# Nanobody variants against a gammaproteobacterial acyl carrier protein

Target, acyl carrier protein from Gammaproteobacteria: MERANLYLILKAELLNIAPEASLDDVDGNADLREELDLDSLDFLHLIIAIGKRIGVEIPEADYGRIHSLDALLDYLESSEALARKRS

Starting nanobody binder, numbered sequentially along its chain: QVKLQESGGGLVQPGGSLRLSCASSVPLSSFIVMGWYRQAPGKQRELVAGISINGVTAYADSVKGRFTISRDDAKNTVFLQMNSLTTEDTAVYYCNAVLYPDSRTYEYWGQGTQVTVSS

Here is the predicted structure of the unmutated complex.
């Protein structure tokens, strides 16, 4: 899946959870929860929602690797690619 | 099998407009995202505009304010309105769509339509 498609899917799921938030001006290296003013529950819901949408599992042990926008997109890109290979 | 068919490309002068269409063989509600990509000779394919099932959009910085993506669910068609065209917009434009992950093939591409901006 193209990285830009992953970004758009993430943007759409964020709208469902935090309709006031926007990814448009988020620095890719910045802490995503701080930039979007997400609490831990909203962040958990976002991670679960995006994982379900693209058919990957994001184990809680990996949450420390997905704290920024770019880190999350890199993670999703790699995980989605592995899911395609197993199919 | 999902099929995507682009139309509306052609030759246009700088400052002109074109409207691209992407007709889908299935309802647009089957896709989590749809969009337009372009590839100029010798360059990598890049996103131009995308739209989610919820109507959320994203645009490349180079086209913001000039291009508009829209969808017509009744016609199973996604559109790209291209205004204020420049020679840098010359490329093959591809329709792209992603299904829900419960199918073995998730991603579909059209054959492409040529857009040429030249005086």

All structures and effects on binding described here were computed, not measured in a laboratory.

## 1. Asn54→Glu and Tyr100→Leu

Together, Asn54→Glu in CDR2 and Tyr100→Leu in CDR3 left the binder's predicted hold tighter than the starting design's. Asn54 had only grazed target Ala12 and Asn16, whereas Glu54 formed a salt bridge with target Arg53, despite lying near the target's like-charged Glu13. Leu100 packed against Arg53 as tyrosine had. The bridge plausibly helped, but neither change was tested alone. This variant became the parent sequence.

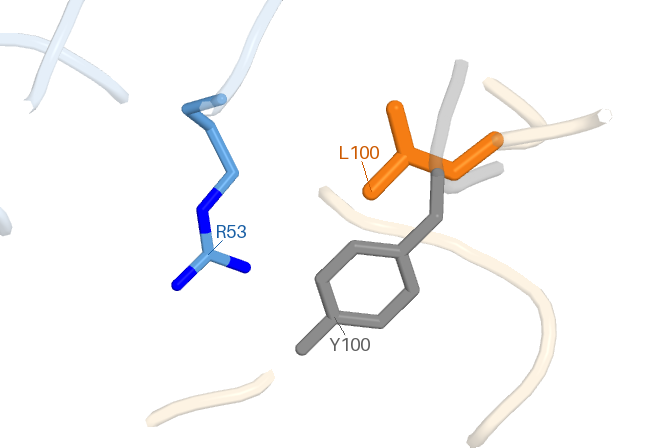
Tyr100→Leu beside target Arg53, with the old side chain gray, the new one orange and the target blue. Each close-up shows one of several predicted models, with close polar atoms joined by dashes; the text counts only contacts that most of the models share.

## 2. Arg104→His

Following Arg104→His in CDR3, predicted binding was essentially unaltered. Arginine had packed against and hydrogen-bonded to Ser87, the target's last residue, while the shorter histidine found no stable partner. That terminal contact apparently contributed little. The parent sequence was kept.

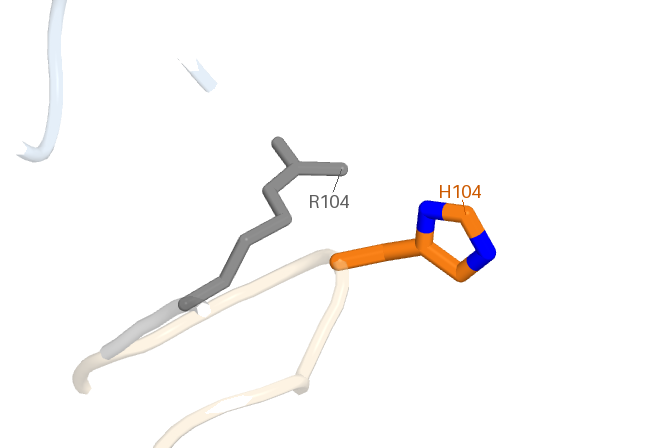
Arg104→His, with the old binder laid onto the new pose and no target residue near enough to draw.

## 3. Ala58→Asp

With Ala58→Asp in CDR2, the binder was predicted to bind more strongly than the parent sequence. Alanine had barely reached target Leu8 and Lys11. Aspartate packed against Tyr7 and formed a salt bridge with Lys11, so the gain probably came from pairing with an exposed positive charge on this target helix. The change was carried forward.

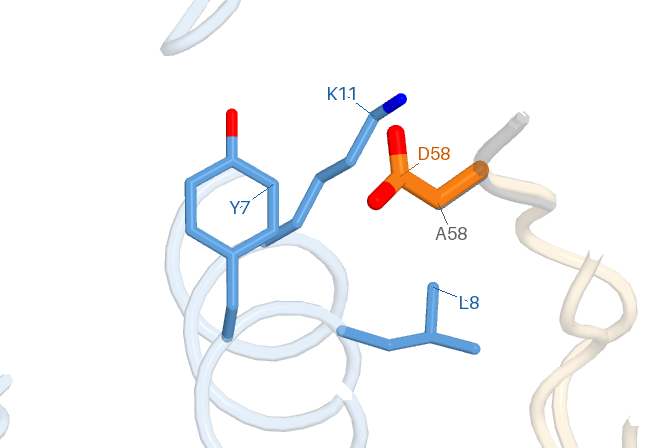
Ala58→Asp with target Tyr7, Leu8 and Lys11.

## 4. Glu54→Ile and Val56→Leu

Two CDR2 changes, Glu54→Ile and Val56→Leu, left the modelled hold far looser than the parent's. Ile54 packed on target Ala12 and removed the like-charge pairing with Glu13, but gave up the Arg53 salt bridge. Leu56 retained valine's contacts with target Lys11, Ala12 and Leu15 while losing Leu8. Either loss could have mattered, and both changes were dropped.

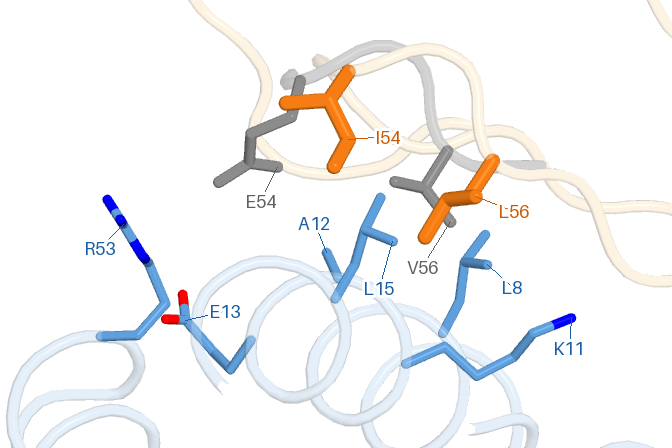
Glu54→Ile and Val56→Leu with target Leu8, Lys11, Ala12, Glu13, Leu15 and Arg53.

## 5. Val56→Leu

After Val56→Leu alone, predicted binding was reduced. Leucine again lost target Leu8, suggesting that compact, β-branched valine fitted this helix surface better. The decline was smaller than in variant 4, which implied that replacing Glu54 had carried its own cost there. Val56 stayed.

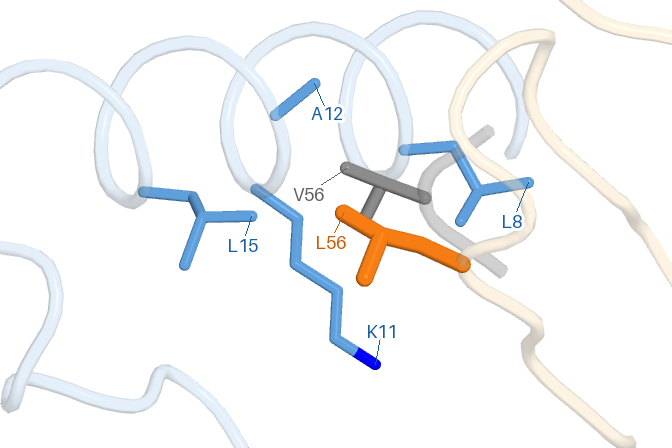
Val56→Leu with target Leu8, Lys11, Ala12 and Leu15.

## 6. Asn96→Ser and Pro101→Trp

The variant carrying Asn96→Ser and Pro101→Trp in CDR3 was expected to bind more weakly than the parent. The shorter Ser96 lost asparagine's hydrogen bond to target Asn5. Proline had rested on target Arg53, Ile54 and Gly55, where a helix ends, but tryptophan made no lasting contact. Binder Thr105 gained contacts with target Met1, Ile54 and Glu80, evidently without compensating. The two changes could not be judged separately, and neither was kept.

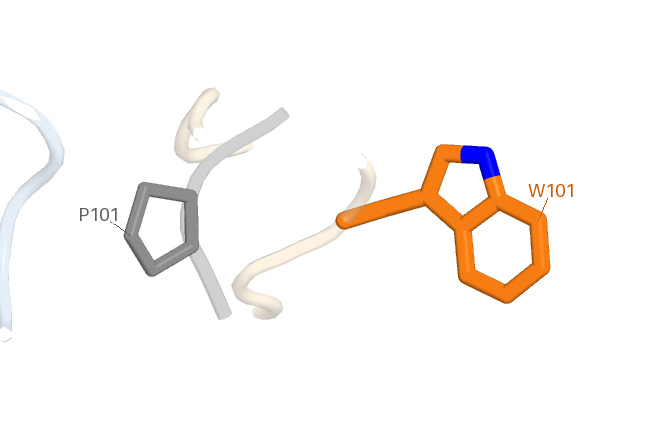
Pro101→Trp, with the old binder laid onto the new pose and no target residue within drawing range.

## 7. Ile53→Asp

Ile53→Asp in CDR2 left the predicted hold about as it was. Isoleucine had only brushed target Arg53, and aspartate formed a salt bridge with it. However, the binder's neighboring Glu54 lost its own bridge and hydrogen-bonded to target Asn16 instead. One acid seemed simply to have replaced the other as the arginine's partner. The parent sequence stood.

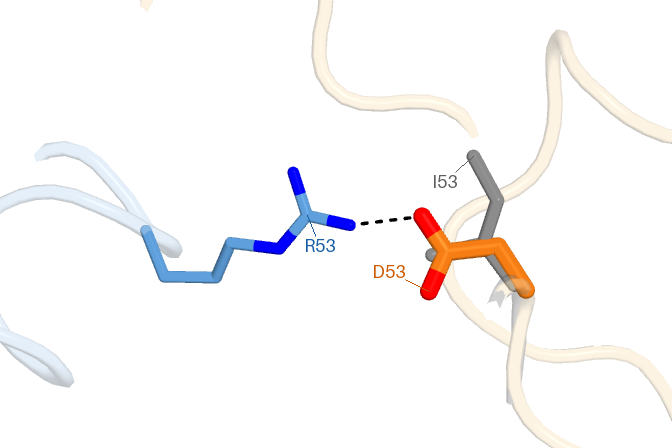
Binder Ile53→Asp with target Arg53.

## 8. Asp58→Gly

Following Asp58→Gly, computed binding was sharply reduced. Without a side chain, this position lost both the packing on target Tyr7 and the Lys11 salt bridge, and binder Val56 slipped off target Leu8. Glycine may also have made the backbone too flexible. As in variant 3, aspartate appeared to anchor CDR2, and it was retained.

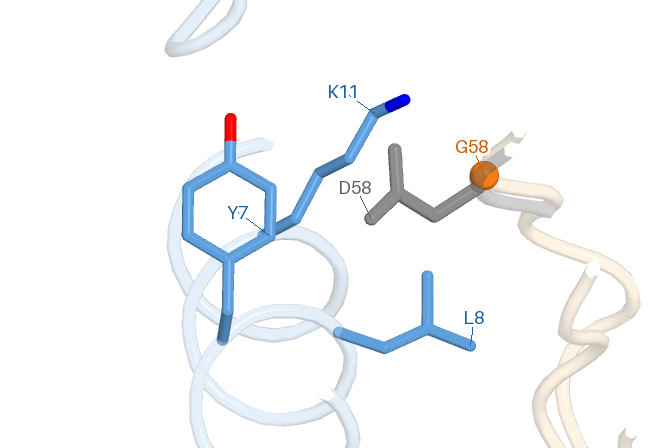
Asp58→Gly with target Tyr7, Leu8 and Lys11.

## 9. Pro101→Leu

The Pro101→Leu variant was predicted to bind about as strongly as the parent. Leucine kept none of proline's contacts with target Arg53, Ile54 and Gly55. Elsewhere, binder Arg104 gained a hydrogen bond to the backbone of target Arg84, while binder Glu107 lost one to target Asn5. Proline's packing thus looked dispensable, but the change was not adopted.

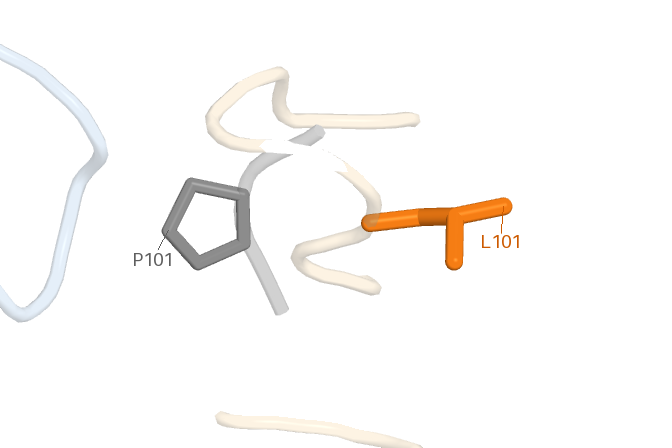
Pro101→Leu, with the old binder laid onto the new pose and no target residue close enough to show.

## 10. Gly50→Ser and Glu107→Arg

Gly50→Ser in CDR2 and Glu107→Arg in CDR3 left the predicted hold far looser. Gly50 had lain just within reach of target Leu8. Glu107 had hydrogen-bonded to target Asn5 and the backbone of Glu2, despite sharing Glu2's charge. Arginine might have complemented that charge, but the variant could not be placed reliably on the target, so no new contacts could explain the result or single out either change. Both were discarded.

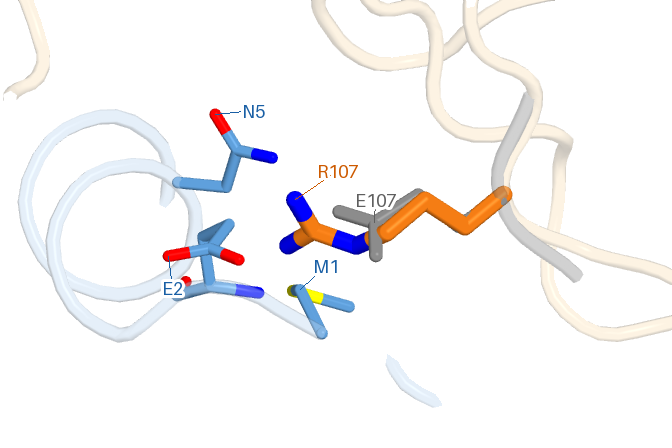
Glu107→Arg, with the variant laid onto the earlier design's pose beside target Met1, Glu2 and Asn5.

## 11. Pro101→Gly

Following Pro101→Gly, predicted binding was enhanced. Glycine, like leucine and tryptophan, made no steady contact in place of proline's. Binder Arg104 now packed against target Arg84 despite their like charges, and binder Thr105 against target Met1. The latter contact had also appeared in weaker variants, so it could not explain the gain alone. Glycine's backbone freedom may have let CDR3 settle more comfortably. This variant became the parent sequence.

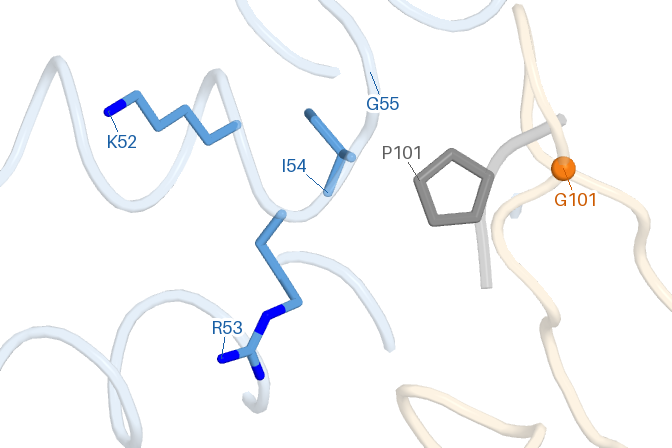
Pro101→Gly with target Lys52, Arg53, Ile54 and Gly55.

## 12. Ile32→Leu

With Ile32→Leu in CDR1, the binder was expected to bind more weakly than the new parent. Both isomers packed on target Ile9 and Arg53, and binder Val98 even gained contact with target Asn5. The contacts did not explain the loss, though side-chain branching may have mattered. Ile32 remained.

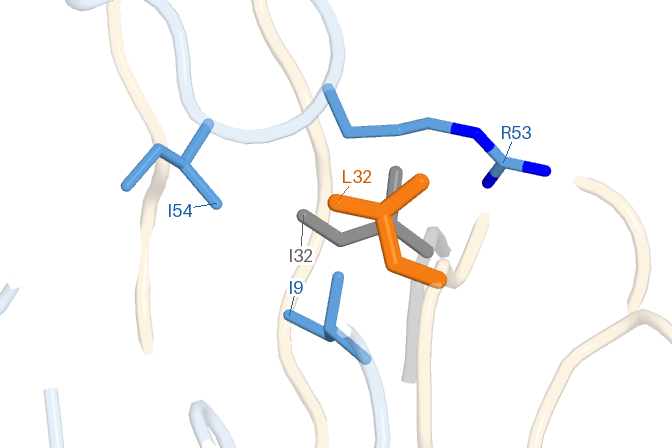
Ile32→Leu with target Ile9, Arg53 and Ile54.

## 13. Thr105→Trp

Thr105→Trp in CDR3 left the modelled hold much looser. Threonine had packed on target Met1 and Ile54 and hydrogen-bonded to Glu80. Tryptophan touched Met1, Glu80 and Arg84 but lost Ile54 and the hydrogen bond, while binder Arg104 stopped packing on Arg84. The indole was probably too bulky for this spot between target segments, and the change was dropped.

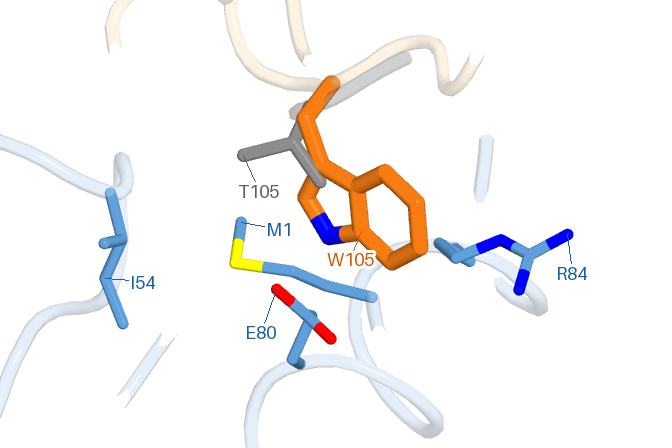
Thr105→Trp with target Met1, Ile54, Glu80 and Arg84.

## 14. Gly50→Ile

After Gly50→Ile, predicted binding was reduced. Isoleucine packed on target Ala4 and Leu8, where glycine had hardly touched. However, binder Val33 lost Leu8 and binder Asp58 lost its salt bridge to target Lys11. Filling this space seemed to displace more valuable contacts, so Gly50 was kept.

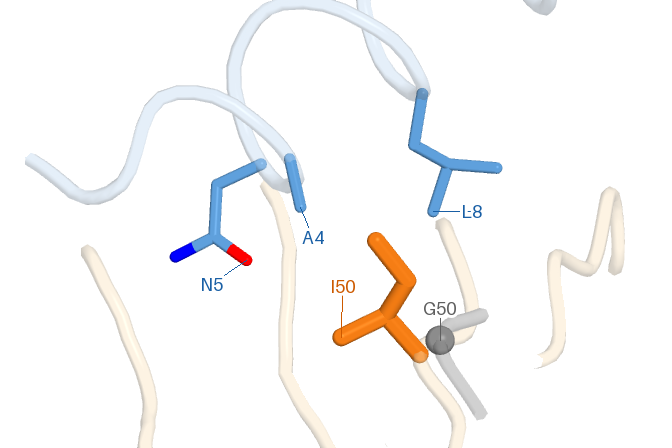
Gly50→Ile with target Ala4, Asn5 and Leu8.

## 15. Thr105→His

The Thr105→His variant was predicted to bind more weakly than the parent. Histidine preserved the contact with target Met1 and the Glu80 hydrogen bond, which may explain why it cost less than tryptophan. Yet it too lost target Ile54, and binder Arg104 again stopped packing on target Arg84. Both rings appeared to fit less well than threonine, which stayed.

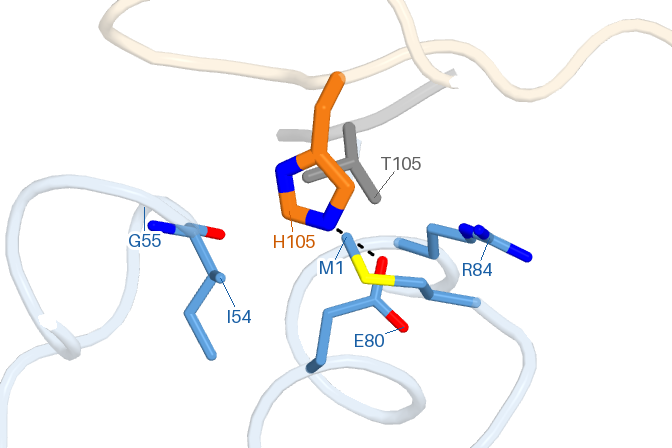
Thr105→His with target Met1, Ile54, Gly55, Glu80 and Arg84.

## 16. Val56→Lys

Val56→Lys left the computed hold far looser than the parent's. Of valine's contacts with target Leu8, Lys11, Ala12 and Leu15, only Ala12 survived. A long, charged side chain probably suited this largely nonpolar patch poorly, especially beside the positive Lys11. The change was not kept.

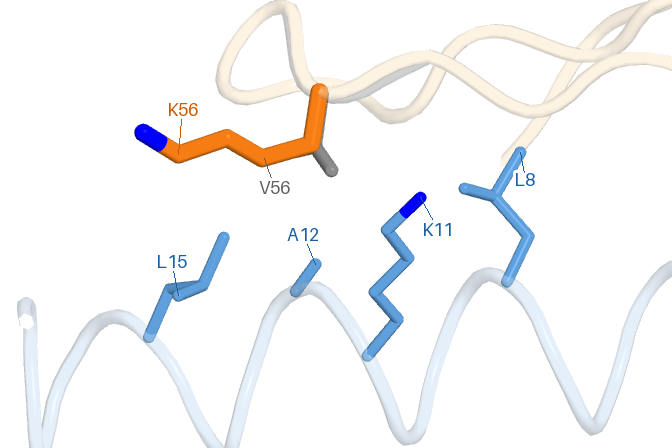
Val56→Lys with target Leu8, Lys11, Ala12 and Leu15.

## The resulting design and what the target wants

Variant 11 was the best overall, carrying Asn54→Glu, Ala58→Asp, Tyr100→Leu and Pro101→Gly. It had a confidently modelled interface and was predicted to bind far better than the starting design.

Final sequence: QVKLQESGGGLVQPGGSLRLSCASSVPLSSFIVMGWYRQAPGKQRELVAGISIEGVTDYADSVKGRFTISRDDAKNTVFLQMNSLTTEDTAVYYCNAVLLGDSRTYEYWGQGTQVTVSS

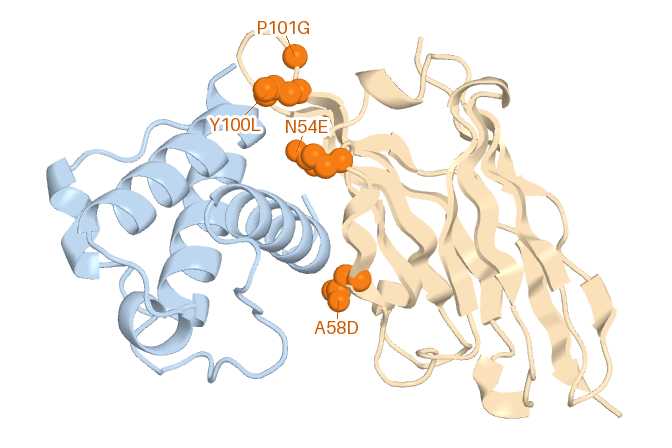
The final complex, with the target pale blue, the binder pale orange and side chains that differ from the start as orange spheres.

Along the target's first helix, the predictions favored compact, β-branched hydrophobic side chains: binder Val56 against Leu8, Lys11, Ala12 and Leu15, and binder Ile32 against Ile9 and nearby Arg53. They also favored acids facing the target's positive charges, most clearly binder Asp58 at Lys11. Binder Glu54 served target Arg53, and a second acid beside it added nothing.

In CDR3, the predictions favored glycine at 101 and small, polar threonine at 105, within reach of target Met1, Ile54 and Glu80. Around the target's N-terminus, binder Tyr37 and Asn96 hydrogen-bonded to Asn5, Arg45 paired with Glu2, and Val33, Leu47, Val98, Glu107 and Trp109 supplied packing, although none of these was changed in isolation.

The predictions argued against bulk at binder position 50, rings at 105, leucine at 32 or 56, positive charge at 56, and removing the acid at 58. New contacts were a poor bargain when they displaced existing ones.